Tuning a minibinder against a Streptomyces ATP-binding protein

The target is an ATP-binding protein from Streptomyces, or possibly one domain of it: MKRDSSRLSYDSAEPAGAVRDDLCAHLARWQAEEFANDASVVVSELLSNALRHGRPPVRVACALRRSPDRALRIEVADAGASFDTTLVRARWRHPSFTLEESGRGLFLVDALASRWGDEPTGDGHTVWAVLDPPDG

The starting binder has 63 residues: QNIVPLRELFPNLKFDEGESEEEVAKNALIVFFELTEDGKIIVYEYDPDKGLQARLVPERILQ

Folding the sequences together gives this model.
Amino acid sequence: MKRDSSRLSYDSAEPAGAVRDDLCAHLARWQAEEFANDASVVVSELLSNALRHGRPPVRVACALRRSPDRALRIEVADAGASFDTTLVRARWRHPSFTLEESGRGLFLVDALASRWGDEPTGDGHTVWAVLDPPDG
Amino acid sequence: QNIVPLRELFPNLKFDEGESEEEVAKNALIVFFELTEDGKIIVYEYDPDKGLQARLVPERILQ
């Protein structure tokens, strides 16, 4: 099972879960647990999408801005967002794109994030989301 | 420790339009995860008081 040099062999049974759990540990250490529930959902959806449809390496960034107002930015990038224009175009060109494709993984992101978007990055693709703190 | 410049990991570090990337970098706490092709997870931690510090996770601390 070592013939495919492009194969990604995850030693963890669930890489998205491992990242999510460590992210939550960081939020606790940062005294930012108010973000944990929403961040867990957002990072899980974005990372699972990148692992299912993207190409390695996959990168996740989570940044807590502490001043002037607290906000959390979650960003997931992969190396292959433009590598298959047929698949990308089918997802984004479909007449019902906003109703079907964005309603799957992105529905929860749209519901939880105050703002989010996507952009090409080099040979890859990045989806990002910014969470504002809950009222309190 | 492996040293990687913050801009290489996070080239568009912004929360709002018009924010100074330099000012954001002075105030943000950041964690990065890189899932490599060989199945490892590399964690980079940024604290503006400590700079960027990286650790490889062969002993796995993502649980």

The binder's second strand pairs with the target strand running from V58 to L64. Its side chains reach a target helix carrying V19, D22, H26 and W30, while a binder loop lies near target R65, R73 and R115. All structures and binding outcomes here come from computation, not from experiment. Each variant mutates the parent, meaning the best binder so far.

What does F15L do, given that the binder's loop residue F15 rests against target A63, R65, A71, L72 and R73 and makes a backbone hydrogen bond to R115?

Result: Predicted binding is reduced, so the parent stays. Leucine finds no lasting contact and the binder shifts, suggesting that this patch needs the broad aromatic ring.

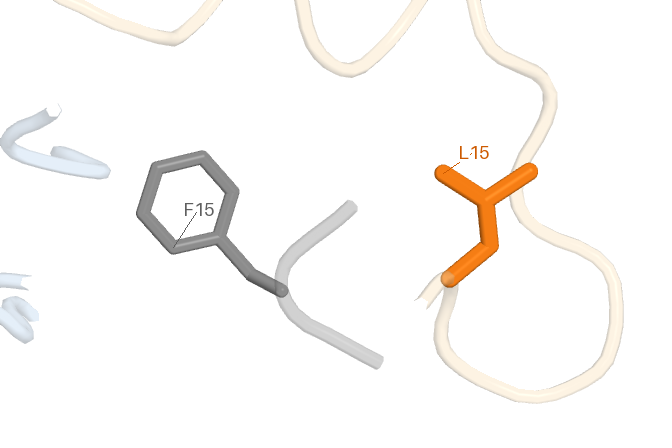
F15L, with the old binder laid onto the new pose; close-ups show old side chains in gray, new ones in orange and any nearby target residues in blue. The close-ups each come from a single predicted structure, whose polar contacts are dashed; only those that persist from model to model count as bonds in the text.

Binder K14 hydrogen-bonds through its backbone to target R73, while E45, on the third strand, hydrogen-bonds to target H26 and forms a salt bridge with R29. How does K14S with E45D fare?

Result: The pair is expected to reduce affinity and is dropped. Both hydrogen bonds survive, but D45 loses the salt bridge and the packing against H26. Aspartate may be too short, although neither mutation is tested alone.

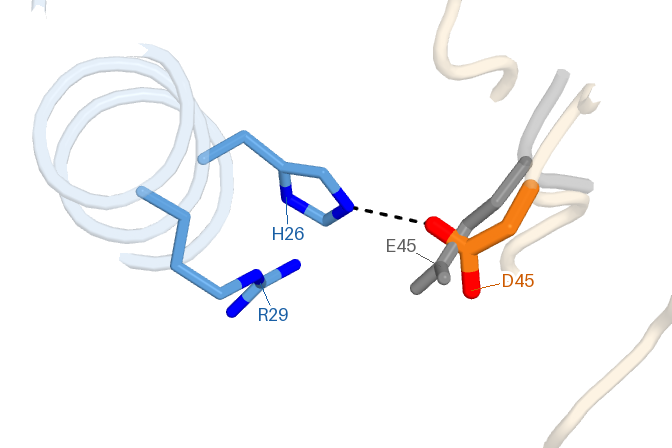
E45D beside target H26 and R29.

What about T36N with I61V, at strand positions where T36 has no stable target contact and I61 only grazes target D22?

Result: Predicted binding is essentially unchanged, and the parent stays. N36 brushes target P57 and V61 has no regular partner, so both positions seem peripheral.

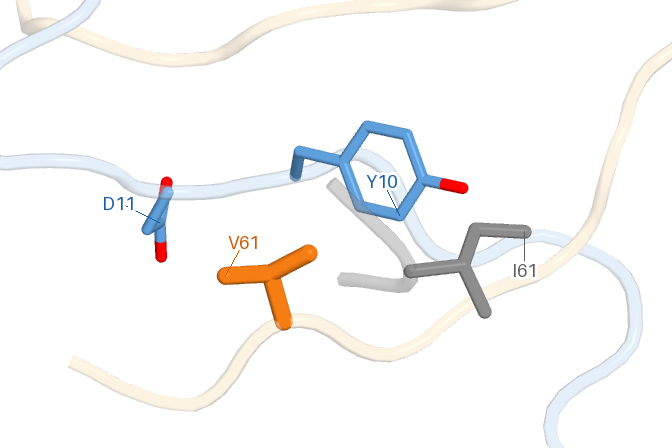
I61V with target Y10 and D11.

F15A removes the loop's ring from the patch around target R73, and N27R changes a helix residue whose backbone bonds to target R66. What do they do together?

Result: This variant is expected to be a weaker binder and is set aside. R27 keeps the backbone bond, but A15 loses contact and binder E19 loses its salt bridge to target R65. The missing ring is a plausible cause, though N27R may contribute.

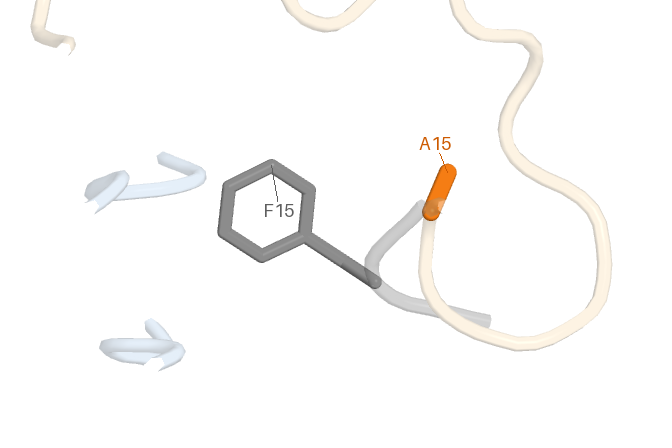
F15A, with the old binder overlaid on the new pose.

On the pairing strand, binder V31 touches target H26 and W30, and F32 touches target A61. What follows from V31Y with F32L?

Result: Expected affinity is about the same, and neither mutation is kept. Y31 adds packing with target D22, L23 and C62 and a hydrogen bond to D22, while L32 still meets A61. The binder shifts and its E45 loses the hydrogen bond to target H26, perhaps cancelling the gains.

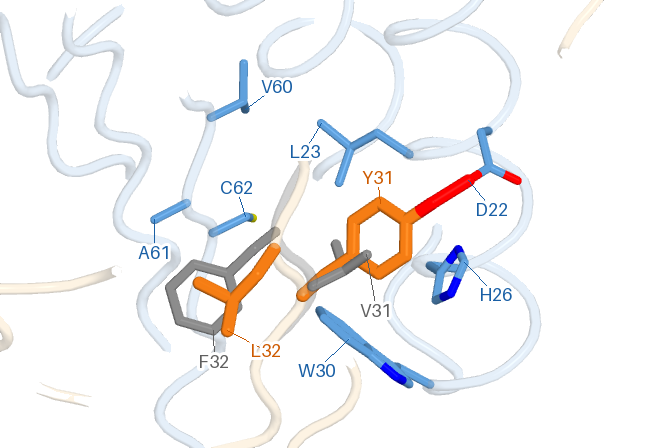
V31Y and F32L among target D22, L23, H26, W30 and A61.

Earlier on that strand, A28 skims target L64, and L29 lies against target W30 and R66. How does A28S with L29F compare?

Result: Predicted binding is improved, and this becomes the parent. F29 keeps the same partners, binder N27 now pairs backbone to backbone with target R66, and binder D49 gains a salt bridge to that arginine. A ring may suit the flat faces of tryptophan and arginine, but S28, lightly touching target L64 and R65, could share the credit.

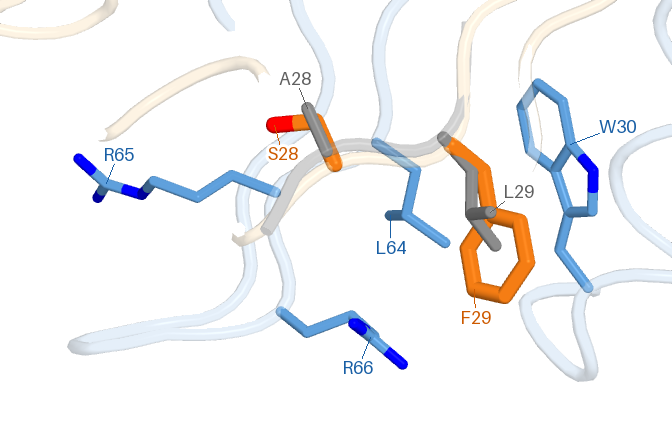
A28S and L29F near target W30, L64, R65 and R66.

What happens when F15V puts a branched side chain where the ring spans target A63 to R73?

Result: Affinity is expected to fall, and the parent stays. Valine makes no persistent contact, so hydrophobic character alone seems insufficient.

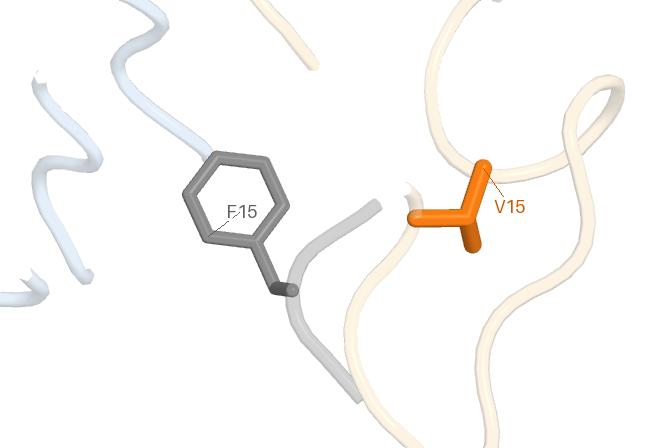
F15V, with the old binder superimposed on the new pose.

In this parent, L35 on the pairing strand reaches target Y10, L47, L51 and V58. What is the effect of L35V?

Result: The mutation is expected to reduce affinity and is discarded. V35 keeps the backbone bond to target V58 but packs only against P15, probably because it cannot reach the hydrophobic cluster.

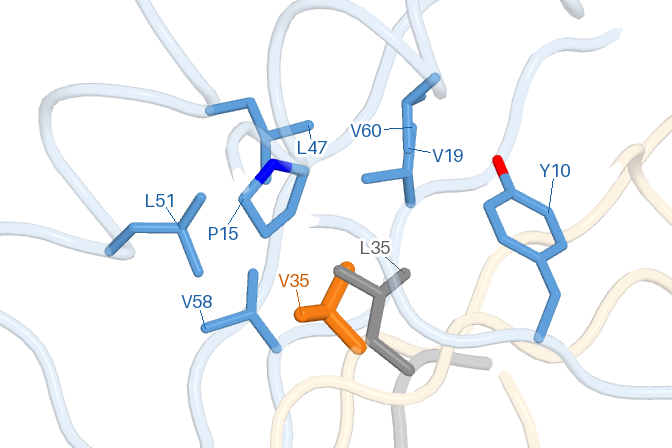
L35V amid target Y10, P15, L47, L51 and V58.

F15E replaces the ring lying against target R73 with an acid, while I41L alters a third-strand residue that grazes target P15, A18 and V19. How does the combination do?

Result: A weaker binder is predicted, so both are dropped. E15 forms a salt bridge with R73 but sits near the like-charged target E119, and the binder shifts. L41 remains marginal. The charge pair apparently cannot replace the ring's packing, though I41L is not ruled out.

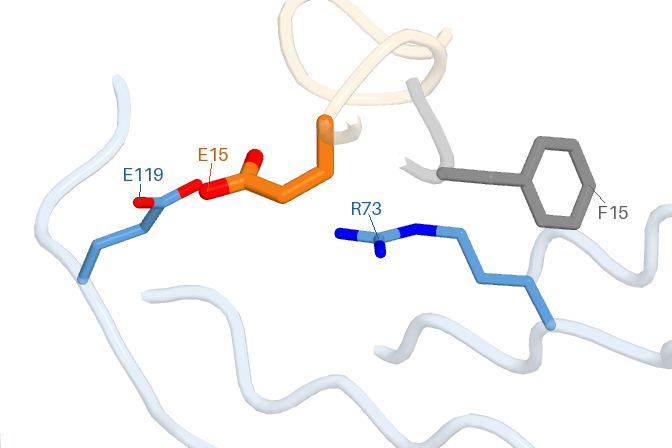
F15E with target R73 and E119, the old binder laid onto the new pose.

Binder loop residue L13 makes only light contact with target A63 and R73. What does L13E bring?

Result: Predicted binding is reduced, leaving the parent in place. E13 bridges to R73 but approaches target E75, and binder F15 loses its packing against target A63 and R65. Repulsion and a disturbed loop may outweigh the new bridge.

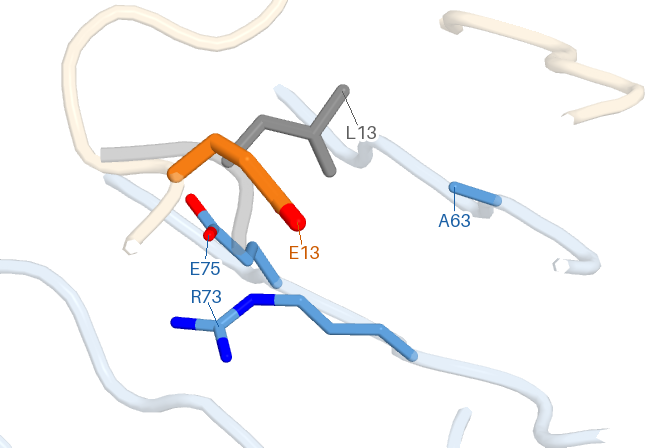
L13E beside target A63, R73 and E75.

I30, on the pairing strand, sits against target A63. What comes of trimming it with I30A?

Result: The mutation is expected to enhance affinity and joins the parent. Alanine still touches A63, and binder F10 gains packing against target A63 and R73. The smaller side chain may leave the loop room to settle.

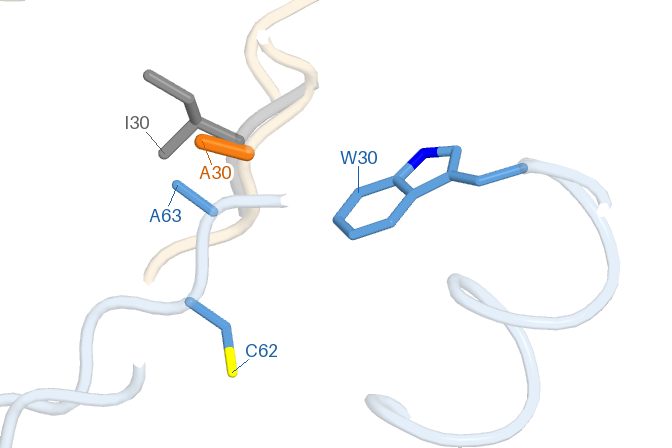
I30A with target W30, C62 and A63.

How does E21P fare, at a binder helix position with no regular target contact?

Result: This is expected to be a weaker binder and is not kept. P21 also stays clear of the target, but the binder shifts, its F10 leaves target A63 and R73, and its D16 loses a salt bridge to target R115. Proline's restricted backbone may reposition the preceding loop.

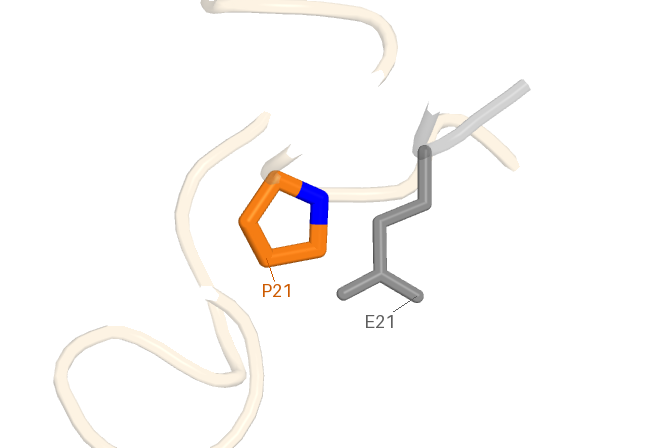
E21P, with the old binder placed on the new pose.

A54, on the binder's fourth strand, has no lasting target partner. What does A54P do?

Result: Predicted affinity drops, so the parent stays. P54 gains no contact, and salt bridges from binder E34 and R60 to target R59 and D22, respectively, disappear. Proline lacks a backbone hydrogen-bond donor and may distort the sheet.

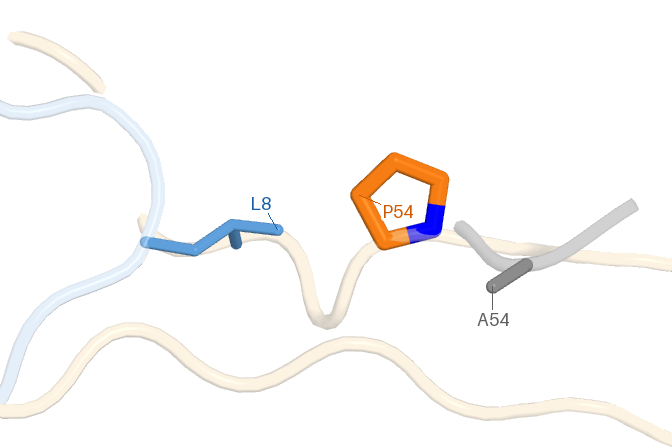
A54P near target L8.

Binder N27 hydrogen-bonds to target R66 and S67, and F32 covers target A61. What is the outcome of N27D with F32L?

Result: Predicted binding is greatly reduced, and the pair is rejected. D27 adds a salt bridge to R66 and L32 still touches A61, yet the binder shifts, its F10 loses target A63 and R73, and its K26 loses a bond to R66. Contacts at the mutated positions do not explain so large a drop, and neither mutation can be singled out.

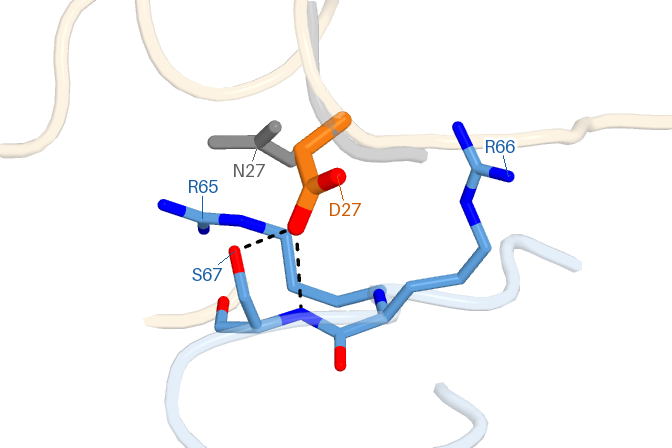
N27D beside target R65, R66 and S67.

What about Q53D, which adds a charge at a fourth-strand position without stable target contact?

Result: Predicted binding is about the same, and the parent is retained. Aspartate likewise finds no partner.

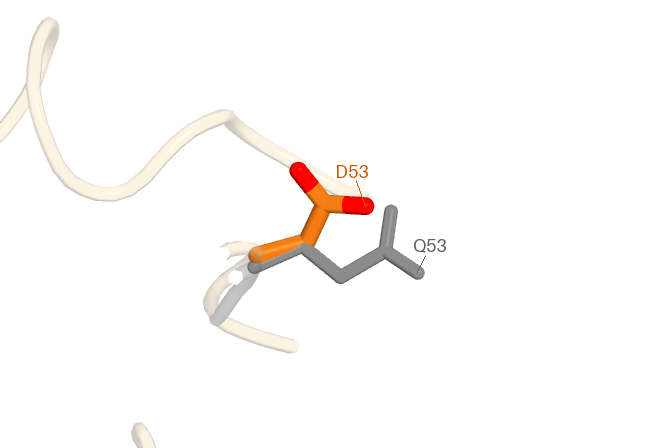
Q53D on the binder.

P58, on the same binder strand, also lacks a consistent target contact. How does P58S compare?

Result: This variant is expected to be a stronger binder and becomes the parent. S58 stays off the interface, while binder L35 gains target V19 and binder L62 gains target P15. Removing proline may relax the strand, so the effect is probably indirect.

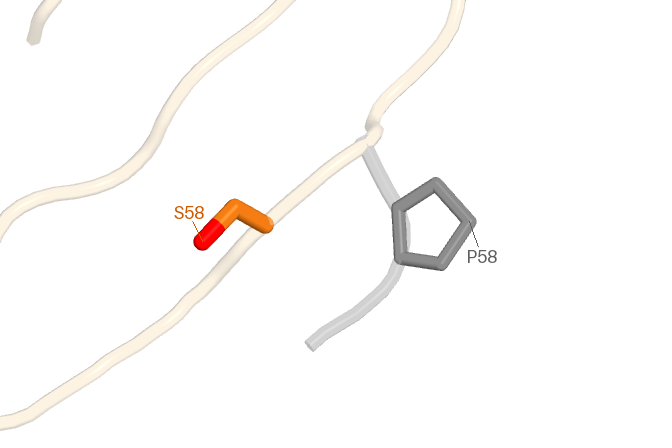
P58S, with the old binder overlaid on the new pose.

The best design overall carries A28S, L29F, I30A and P58S, and its predicted binding is far better than at the start: QNIVPLRELFPNLKFDEGESEEEVAKNSFAVFFELTEDGKIIVYEYDPDKGLQARLVSERILQ

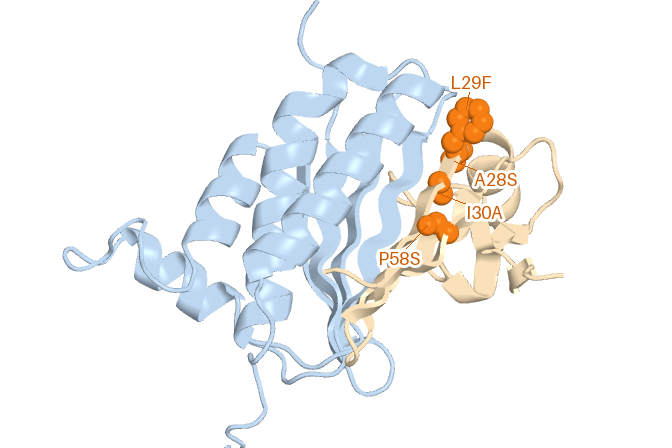
The final complex, with the target pale blue, the binder pale orange and the side chains that differ from the start as orange spheres.

The predictions favor a binder strand whose positions 29, 31, 33 and 35 pair by backbone with target L64, C62, V60 and V58. Along it, they favor phenylalanine at 29 against target W30 and R66 (tested only with serine at 28), a small residue at 30, and leucine's reach at 35. In the binder loop, F10 and F15 cover the patch around target A63 and R73, and every variant replacing F15 lowers predicted binding. Binder acids D16, E19, E34 and E45 meet target arginines, and serine is preferred to proline at binder position 58.

The predictions argue against proline at binder positions 21 and 54, acids at 13 or 15 near the target's own acids, and the pairs K14S with E45D and, especially, N27D with F32L.